User: The target is DUF1871 domain-containing protein, and the binder is a 65-residue minibinder. The two sequences are below.
Target sequence: MRTGTGLTEKNLRQFLDEWDPIGVADEVPDEYDCMIAPLLVRLRRGADQAEIAAFLRTELVEHFGLTPAPSEPEAVATRLMALKAEAA
Starting binder sequence: SAEERREILREGIKEAIALIKKNPEAADEIMEEVARQLGEILSPVAVGHFLRTVQRAIKSVRAAQ

Co-folded model of the target and the binder:
């Protein structure tokens, strides 16, 4: 069974580790794995940039306990949408 | 500031992992002391995240013989 978007778990893990919002990916390689499945589900259901940004903002605040920089979730969401488009 | 709190969380995680790798038998004590220090500055959500992250990291270390 193939994915519907062309994105893989490996692609998303690499993206999240490169983003590394806390700065601990070298010490904790699985730090952001909790976001992989929710992101895949949303992307496969056709989520747009705004919906992805809202998910990332919620995760940064409610899961990680961070305060996002003003445009951080939106900028990251734009990069993630570009990754999805490239993988398609 | 938000940037300073993110840095504090980052350094707390790195410090706890480094200390635990040097003295794995004191892992719980190290986690509790660092969590207490972080709790003076960071939110309970951030401290909870710290604990889950460090516990996950040292569990991986312990699983390696």
């Amino acid at each position: 069974m193939r994915t519907g978007t062309g994105l893989t778990e490996k692609n998303l893990r690499q993206f999240l580790d490169e983003w590394d919002p806390i700065g601990v990916a070298d010490e904790v390689p699985d730090e952001y794995d909790c976001m992989i499945a929710p992101l895949l589900v949303r992307l496969r259901r056709g989520a747009d940039q705004a919906e992805i940004a809202a998910f990332l903002r919620t995760e940064l605040v409610e899961h990680f306990g961070l305060t996002p920089a003003p445009s951080e979730p939106e900028a990251v969401a734009t990069r993630l949408m570009a990754l999805k488009a490239e993988a398609a | 500031s938000a940037e300073e709190r993110r840095e504090i969380l980052r350094e707390g995680i790195k410090e706890a992992i480094a200390l635990i790798k040097k003295n794995p038998e004191a892992a719980d004590e190290i986690m509790e002391e660092v969590a207490r220090q972080l709790g003076e500055i960071l939110s309970p959500v951030a401290v909870g995240h710290f604990l889950r992250t460090v516990q996950r990291a040292i569990k991986s270390v312990r699983a390696a013989q």

Expert: Everything said here about structure and binding is inferred by computation; none of it has been observed in an experiment.

User: The first step is R56P, in helix 3 of the binder. How does this substitution alter the interaction between the binder and the target?

Expert: The interaction is predicted to be diminished, by a plain margin, so the starting design remains the parent sequence. Arg56 forms salt bridges with the target's Asp30 and Glu31. Pro56 keeps no steady contact with the target. The likely reason is charge: proline has none to offer two acidic residues.

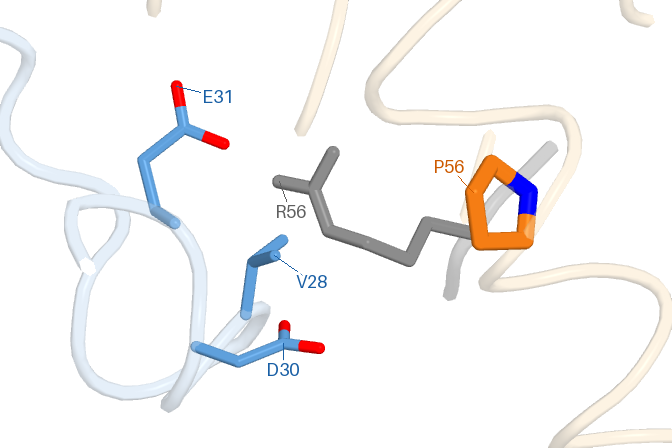
Close-up of R56P, with the old side chain in gray, the new one in orange, and the target's Val28, Asp30 and Glu31 in blue. These views use one predicted model apiece and draw its polar contacts as dashes; the text counts only contacts that most of the models share.

User: Next comes R10T/R56H, one change in helix 1 and one in helix 3. Is this variant worse at binding the target than the parent sequence?

Expert: Yes, it is predicted to be far worse, and neither change is kept. In the parent, Arg10 lies against the target's Ile22 and Gly23 and hydrogen-bonds to the backbone of Ile22, while Arg56 pairs with Asp30 and Glu31. The model finds no dependable placement for the variant, so its new contacts can't be read. Threonine is shorter than arginine and uncharged, and histidine is at best weakly charged, so both sites probably lose something. The step can't say which loss matters more.

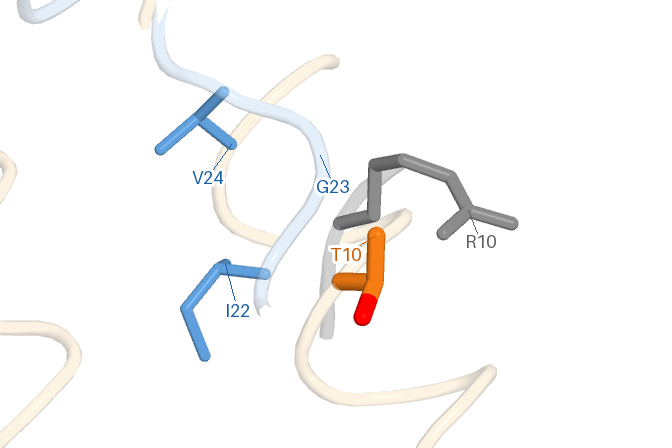
Close-up of R10T, showing the target's Ile22, Gly23 and Val24.

User: Now I13F, in helix 1. Does the binder bind the target better with it?

Expert: No, the prediction is far worse, and Ile13 stays. Ile13 rests against the target's Val24. Phe13 touches both Ile22 and Val24, and two binder neighbours gain contacts as well: Ile17 with Glu27, and His49 with Glu31. Against that, Arg10 loses its hydrogen bond to the backbone of Ile22. More contact at position 13 therefore doesn't mean better predicted binding. The larger aromatic ring may fit only by disturbing its surroundings.

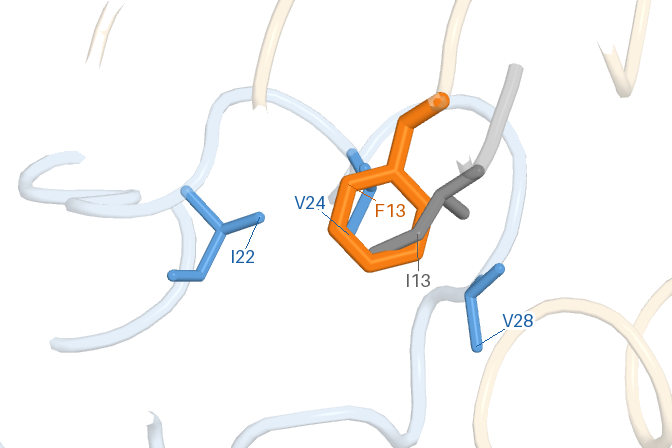
Close-up of I13F, showing the target's Ile22, Val24 and Val28.

User: The next step is A46Y, in helix 3. Had it been chosen, would the binder have held onto the target more firmly?

Expert: No, far less firmly, according to the predictions, so the parent sequence is unchanged. Ala46 is a small residue set against the target's Gly65. With Tyr46 the model can't settle on a reliable pose, which leaves no new contacts to compare. A plausible reason is size: a bulky aromatic side chain replaces a single methyl group where the binder sits close to the target.

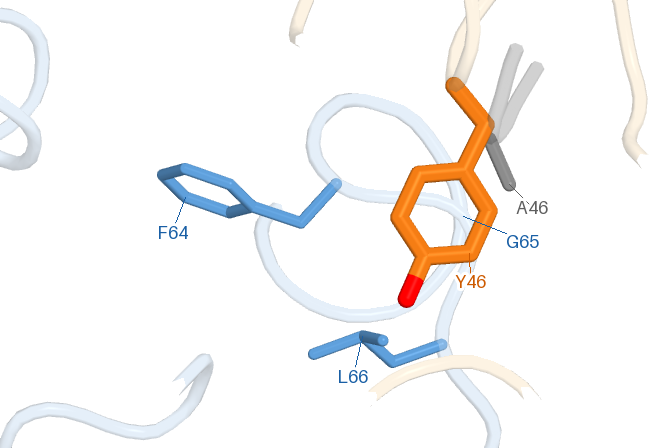
Close-up of A46Y, showing the target's Phe64, Gly65 and Leu66.

User: Then A27G, in helix 2. Is this variant predicted to bind the target more strongly?

Expert: Yes, it appears to bind more strongly, by a plain margin, and Gly27 is carried forward into the parent sequence. The contacts don't explain why. Neither Ala27 nor Gly27 has a steady contact with the target, and the one listed loss, Arg6's hydrogen bond to the backbone of the target's Thr67, would not by itself suggest a gain.

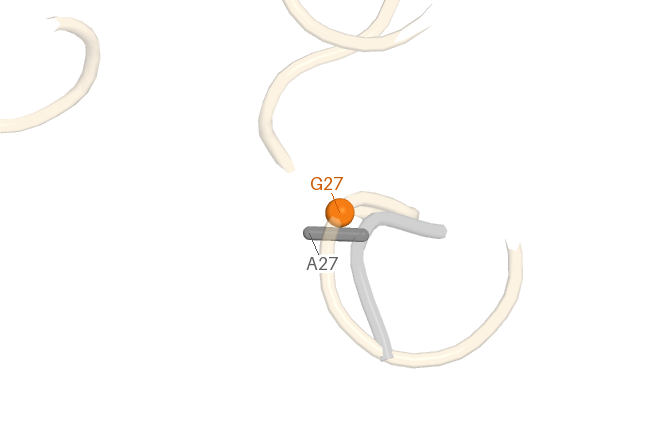
Close-up of A27G, where no target residue is close enough to be drawn.

User: With Gly27 in place, the next step returns to helix 1 with I13W. How does it alter the interaction?

Expert: The interaction is predicted to be greatly diminished, and Ile13 is retained. Ile13 again sits against the target's Val24. For Trp13 no trustworthy pose emerges, so its contacts are unknown. Tryptophan is hydrophobic, as isoleucine is, so greasiness alone doesn't seem to be enough here. Its much larger size is the likelier problem, in keeping with the result for I13F.

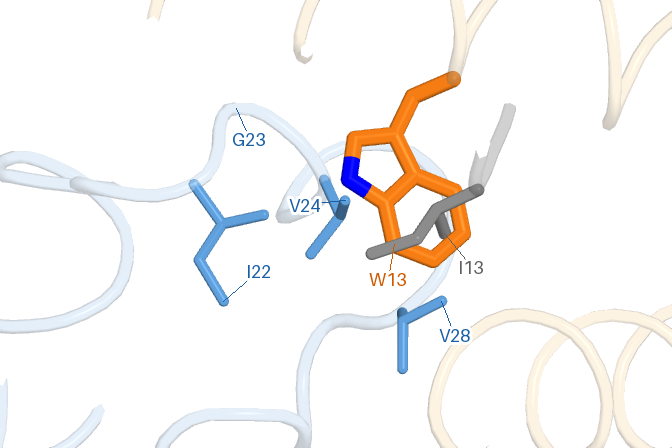
Close-up of I13W, showing the target's Ile22, Gly23, Val24 and Val28.

User: Next is A46L, back at the helix 3 alanine. Is the variant worse at binding the target than the parent sequence?

Expert: Yes, it is predicted to be far worse, and Ala46 stays. Leu46 still touches the target's Gly65, as Ala46 does. The losses are around it: Val45 gives up its contacts with Glu62 and Gly65, and Arg56 no longer lies against Asp30. The extra bulk probably shifts the neighbouring contacts, and leucine isn't aromatic, so size looks like a better explanation than ring chemistry.

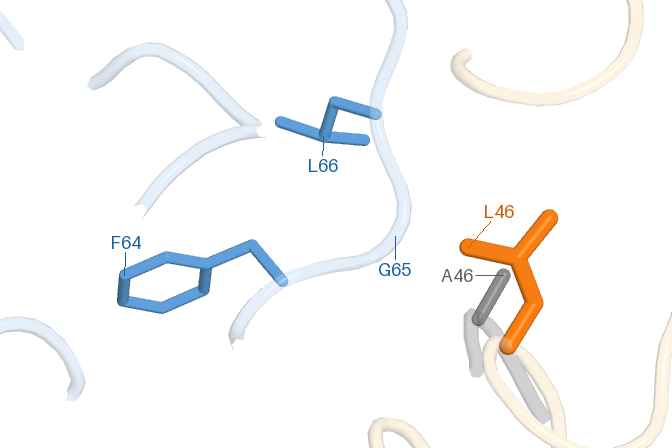
Close-up of A46L, showing the target's Phe64, Gly65 and Leu66.

User: The next step is I13V/V45S, pairing helix 1 with helix 3. Does the binder bind the target better with these changes?

Expert: No, far worse by prediction, and neither is adopted. Ile13 contacts the target's Val24, and Val45 contacts Glu62 and Gly65. The variant has no pose firm enough to show what replaces those contacts. Valine is slightly smaller than isoleucine, and serine swaps a hydrophobic side chain for a polar one, so both changes may cut into hydrophobic contact. The share owed to each is unknown.

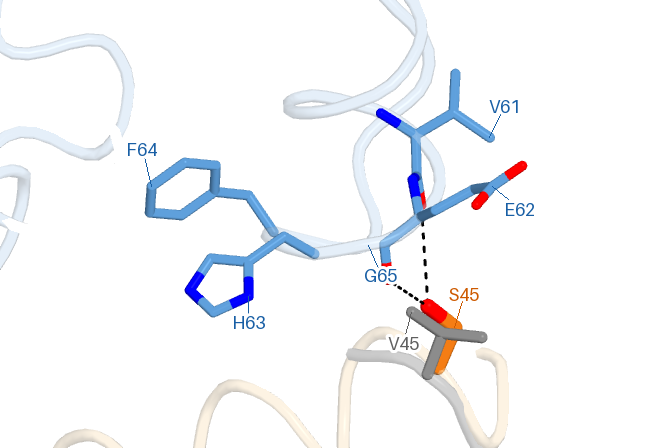
Close-up of V45S, showing the target's Val61, Glu62, His63, Phe64 and Gly65.

User: Now R6I/S43T, with position 6 in helix 1 and position 43 in a loop. Had this pair been chosen, would the binder have held on more firmly?

Expert: No, the predicted hold is far less firm, and the parent sequence stands. Arg6 forms a salt bridge with the target's Glu72, hydrogen-bonds to the backbone of Pro21 and rests on Leu66. Ile6 has only faint contact with Pro21, Ile22 and Leu66. At position 43, serine and threonine alike just graze Gly65. Ala46 also loses its contact with Gly65. Isoleucine can't replace arginine's charge, which may explain much of the drop, though the pair was tested together.

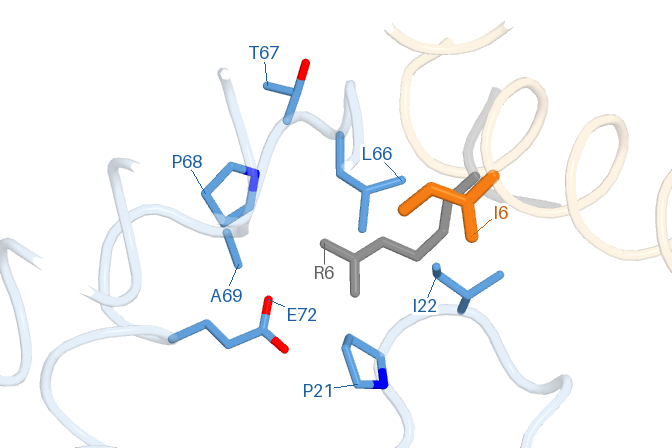
Close-up of R6I, showing the target's Pro21, Ile22, Leu66, Thr67, Pro68, Ala69 and Glu72.

User: The next step is R6P/R56S, in helices 1 and 3. Is this variant predicted to bind the target more strongly?

Expert: No, it appears to bind far more weakly, and both arginines remain. Pro6 has only slight contact with the target's Leu66 and Thr67, in place of Arg6's bonds to Glu72 and the Pro21 backbone. Ser56 lies loosely near Val28 and Asp30, without Arg56's salt bridges to Asp30 and Glu31. Ile17 gains contact with Glu27, but Arg10, Lys14 and Val45 each lose one. Two positive charges facing acidic residues disappear at once, a likely cause that can't be divided between them.

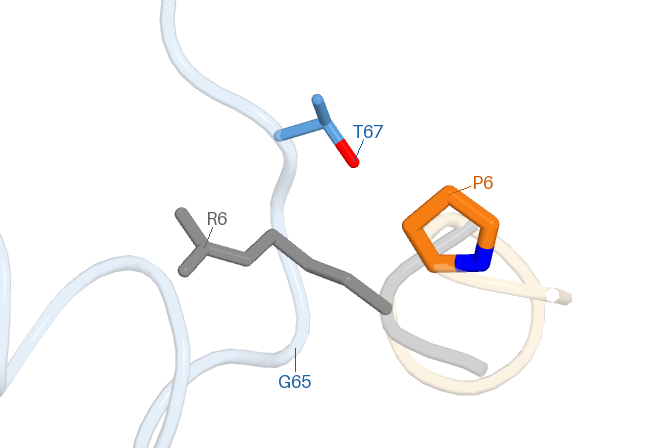
Close-up of R6P, with the old binder laid onto the new pose, showing the target's Gly65 and Thr67.

User: Next is H49M, in helix 3. How does this substitution alter the interaction?

Expert: It is predicted to leave the interaction about unaltered, so His49 stays for now. His49 touches the target's Ile22, Glu31 and Phe64, and hydrogen-bonds to Glu31 and to the backbone of Phe64. Met49 keeps the three contacts but not the hydrogen bonds. Elsewhere, Arg6 gains a hydrogen bond to the backbone of Thr67 and Leu9 settles against Ile22, while Arg56 loses its contact with Asp30 beyond the salt bridge. These gains and losses may roughly cancel.

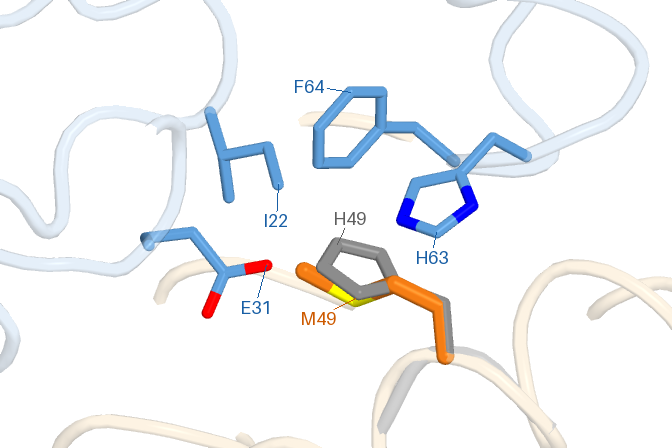
Close-up of H49M, showing the target's Ile22, Glu31, His63 and Phe64.

User: Then I13L/H49R, again one change in helix 1 and one in helix 3. Is the variant worse than the parent sequence?

Expert: Yes, far worse in the predictions, and neither change is kept. Ile13's contact with the target's Val24 and His49's bonds to Glu31 and the Phe64 backbone are the parent features at stake. No reliable pose is found, so their replacements can't be described. Arginine might have been expected to suit Glu31, but any such benefit doesn't show. Leucine has the same size as isoleucine but a different shape, and the step can't tell which change does the harm.

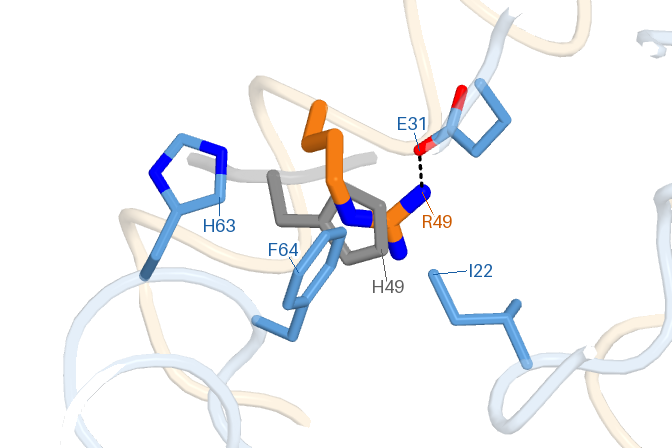
Close-up of H49R, showing the target's Ile22, Glu31, His63 and Phe64.

User: The next step is E40K/H49T, in helices 2 and 3. Does the binder bind the target better with these changes?

Expert: Yes, better by a plain margin, as predicted, and both changes enter the parent sequence. Position 40 has no steady target contact with either residue. Thr49 gives up His49's contacts with the target's Ile22 and Glu31, but touches Phe64 and hydrogen-bonds to the backbone of His63 and Phe64. Arg6 gains a hydrogen bond to the Thr67 backbone, Lys14 gains one to the Gly23 backbone, and Leu9 meets Ile22. Arg56 loses some contact with Asp30. A small polar side chain seems to suit position 49, but Lys40 may also contribute.

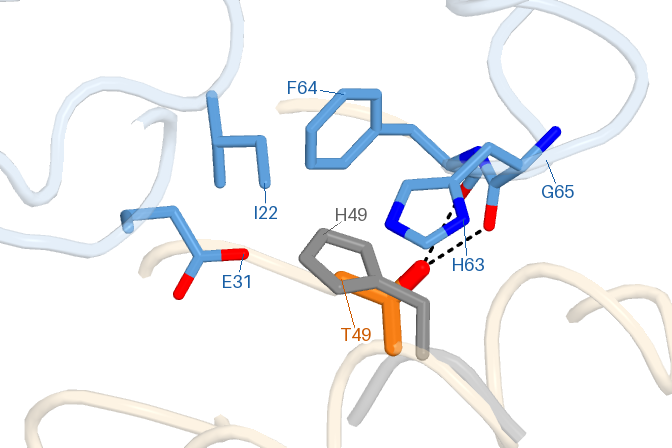
Close-up of H49T, showing the target's Ile22, Glu31, His63, Phe64 and Gly65.

User: From that new parent, consider L9I, in helix 1. Had it been chosen, would the binder have held onto the target more firmly?

Expert: No, less firmly, by a plain predicted margin, and Leu9 is kept. Leu9 rests against the target's Ile22. Ile9 makes only marginal contact with Ile22 and Leu66. The two side chains are equally large and both hydrophobic, so the difference probably lies in their shape.

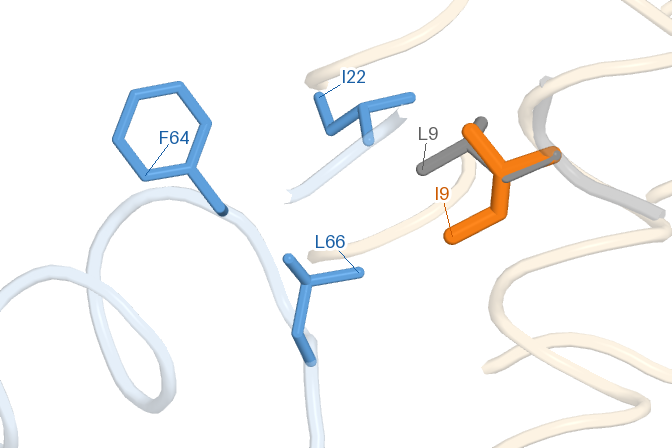
Close-up of L9I, showing the target's Ile22, Phe64 and Leu66.

User: Next is T53S/S60R, both in helix 3. Is this variant predicted to bind the target more strongly?

Expert: No, it appears comparable, so the parent sequence doesn't change. Thr53 touches the target's Val28 and Glu31 and hydrogen-bonds to Glu31. Ser53 keeps that hydrogen bond but loses the other contacts, as might follow from its missing methyl group. Ser60 has no steady contact, whereas Arg60 forms a salt bridge with Asp30 and hydrogen-bonds to the backbone of Glu27. Even so, the added bonds bring no predicted gain overall.

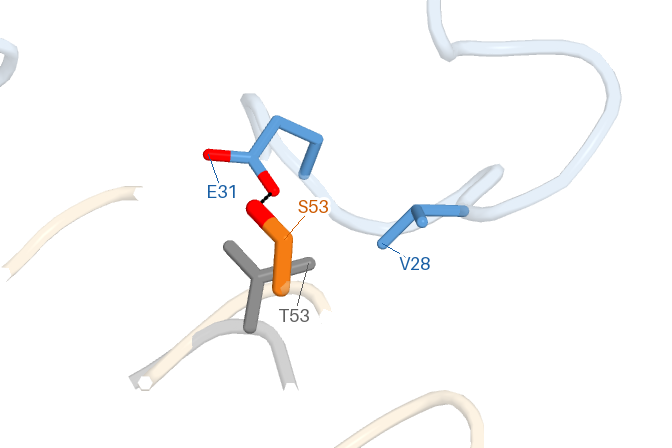
Close-up of T53S, showing the target's Val28 and Glu31.

User: Now R6Y, in helix 1, as a single change. How does it alter the interaction?

Expert: The interaction is predicted to be greatly diminished, and Arg6 stays. In the current parent, Arg6 forms a salt bridge with the target's Glu72, hydrogen-bonds to the backbone of Pro21 and Thr67, and touches Leu66. The model gives no dependable pose with Tyr6. Tyrosine can form hydrogen bonds but has no positive charge for Glu72, which is a likely part of the loss. Here, unlike in the earlier pairs, position 6 is tested alone.

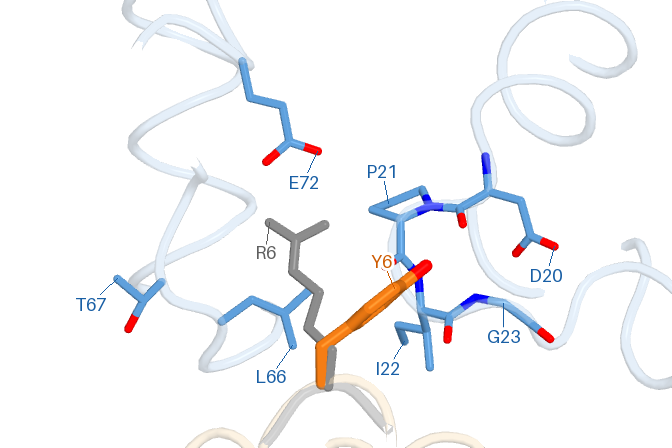
Close-up of R6Y, with the variant laid onto the earlier design's pose, showing the target's Asp20, Pro21, Ile22, Gly23, Leu66, Thr67 and Glu72.

User: The next step is D28E/T53S, in helices 2 and 3. Is the variant worse than the parent sequence?

Expert: No, it is predicted to be about equivalent, and the parent sequence is left alone. Position 28 has no steady target contact as either aspartate or glutamate, both of which are acidic. Ser53 again keeps the hydrogen bond to the target's Glu31 without the contacts to Val28 and Glu31. Lys14 loses its hydrogen bond to the Gly23 backbone and its salt bridge with Asp26. Why those losses cost so little isn't clear from the contacts.

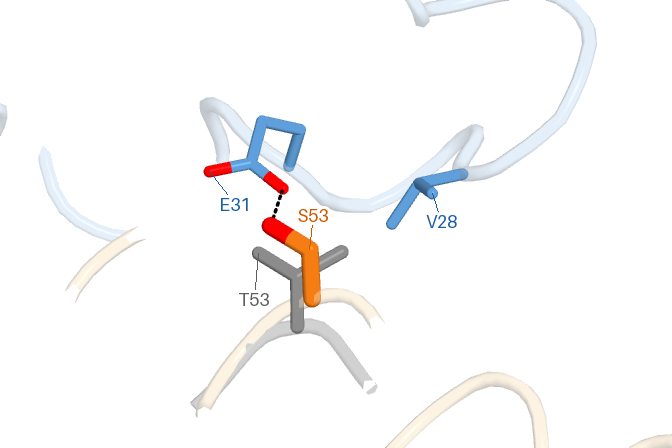
Close-up of T53S, made together with D28E, showing the target's Val28 and Glu31.

User: Then A57S/S60R, both in helix 3. Does the binder bind the target better with them?

Expert: No, about the same, by prediction, and neither is carried forward. Position 57 has no steady contact before or after the change. Arg60 gains a salt bridge with the target's Asp30, where Ser60 has nothing. Arg56 already pairs with Asp30 in the parent, so a second positive charge there may add little.

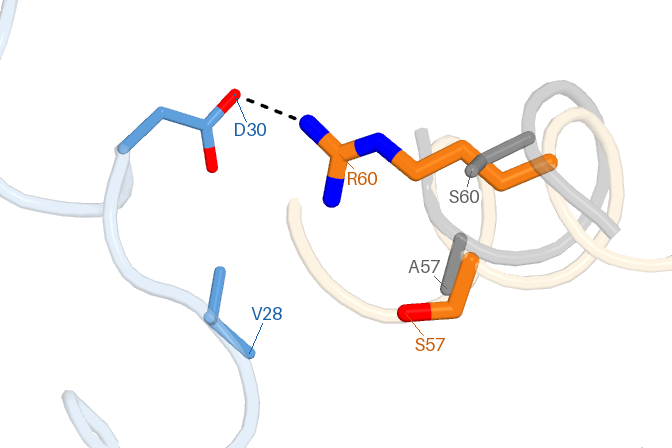
Close-up of S60R and A57S, showing the target's Val28 and Asp30.

User: Next is R10F, in helix 1. Had it been chosen, would the binder have held on more firmly?

Expert: No, far less firmly, the predictions say, and Arg10 remains. Arg10 lies along the target's Ile22 and Gly23. With Phe10 there is no reliable pose to compare. Phenylalanine is hydrophobic and might seem suited to Ile22, yet it lacks arginine's charge and long, flexible chain. Which of these matters isn't shown by the contacts.

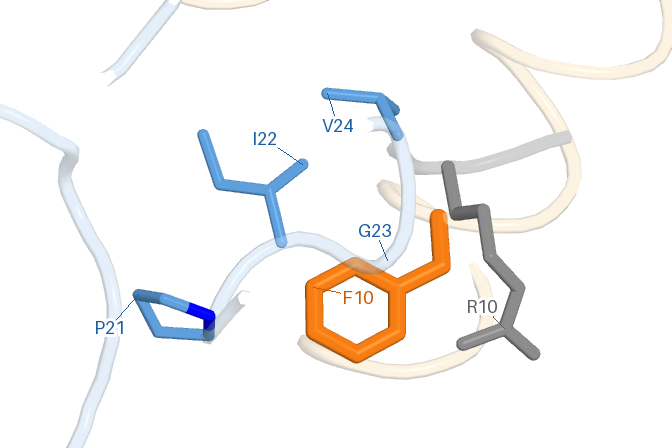
Close-up of R10F, showing the target's Pro21, Ile22, Gly23 and Val24.

User: Which sequence is the best overall?

Expert: It is the starting design with A27G, E40K and H49T, and it is predicted to bind far better than the start.
Final binder sequence: SAEERREILREGIKEAIALIKKNPEAGDEIMEEVARQLGKILSPVAVGTFLRTVQRAIKSVRAAQ

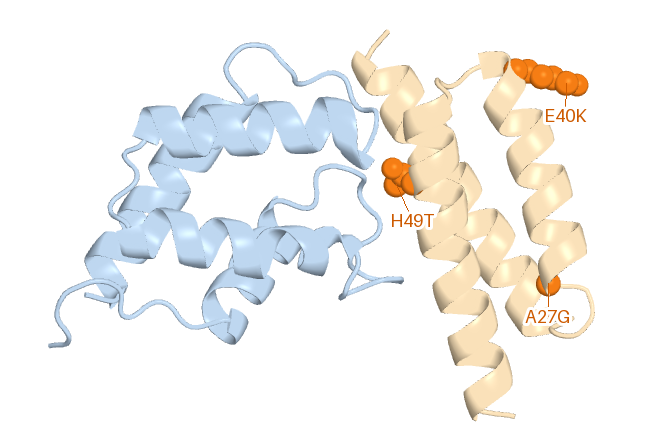
The whole final complex, with the target in pale blue, the binder in pale orange, and the side chains that differ from the start as orange spheres.

User: So what does this target want from a binder?

Expert: The predictions favor a binder that lays helices 1 and 3 against the target and keeps positive charge near its acidic residues. Arg6 is the clearest case, facing Glu72: tyrosine alone is far worse, and isoleucine and proline fail in pairs. Arg56 serves Asp30 and Glu31, and losing it to proline alone is costly. Arg10 also looks hard to replace, though the reason is less certain.

Between those charges, the binder needs hydrophobic side chains of the right size and shape. Position 9 favors leucine over isoleucine, against Ile22. Position 13 favors isoleucine, against Val24; phenylalanine and tryptophan are far worse, while valine and leucine were tried only in failing pairs. Position 46 needs to stay small beside Gly65, since both leucine and tyrosine are strongly disfavored. Val45 may matter too, but its only test came with a change at position 13.

Position 49 is more forgiving. Methionine is about as good as histidine, and threonine, which bonds to the backbone of His63 and Phe64, comes with a gain shared with Lys40. Arginine there appears only in a failing pair. At position 53, serine seems tolerated in place of threonine, in two pairs that each came out level.

The things to avoid are large side chains at 13 and 46, and uncharged replacements at 6, 10 and 56. Extra charge isn't automatically useful either: Arg60 reaches Asp30 in both of its tests without a predicted gain. Finally, positions away from the target deserve attention, because A27G improves the prediction without touching the target at all.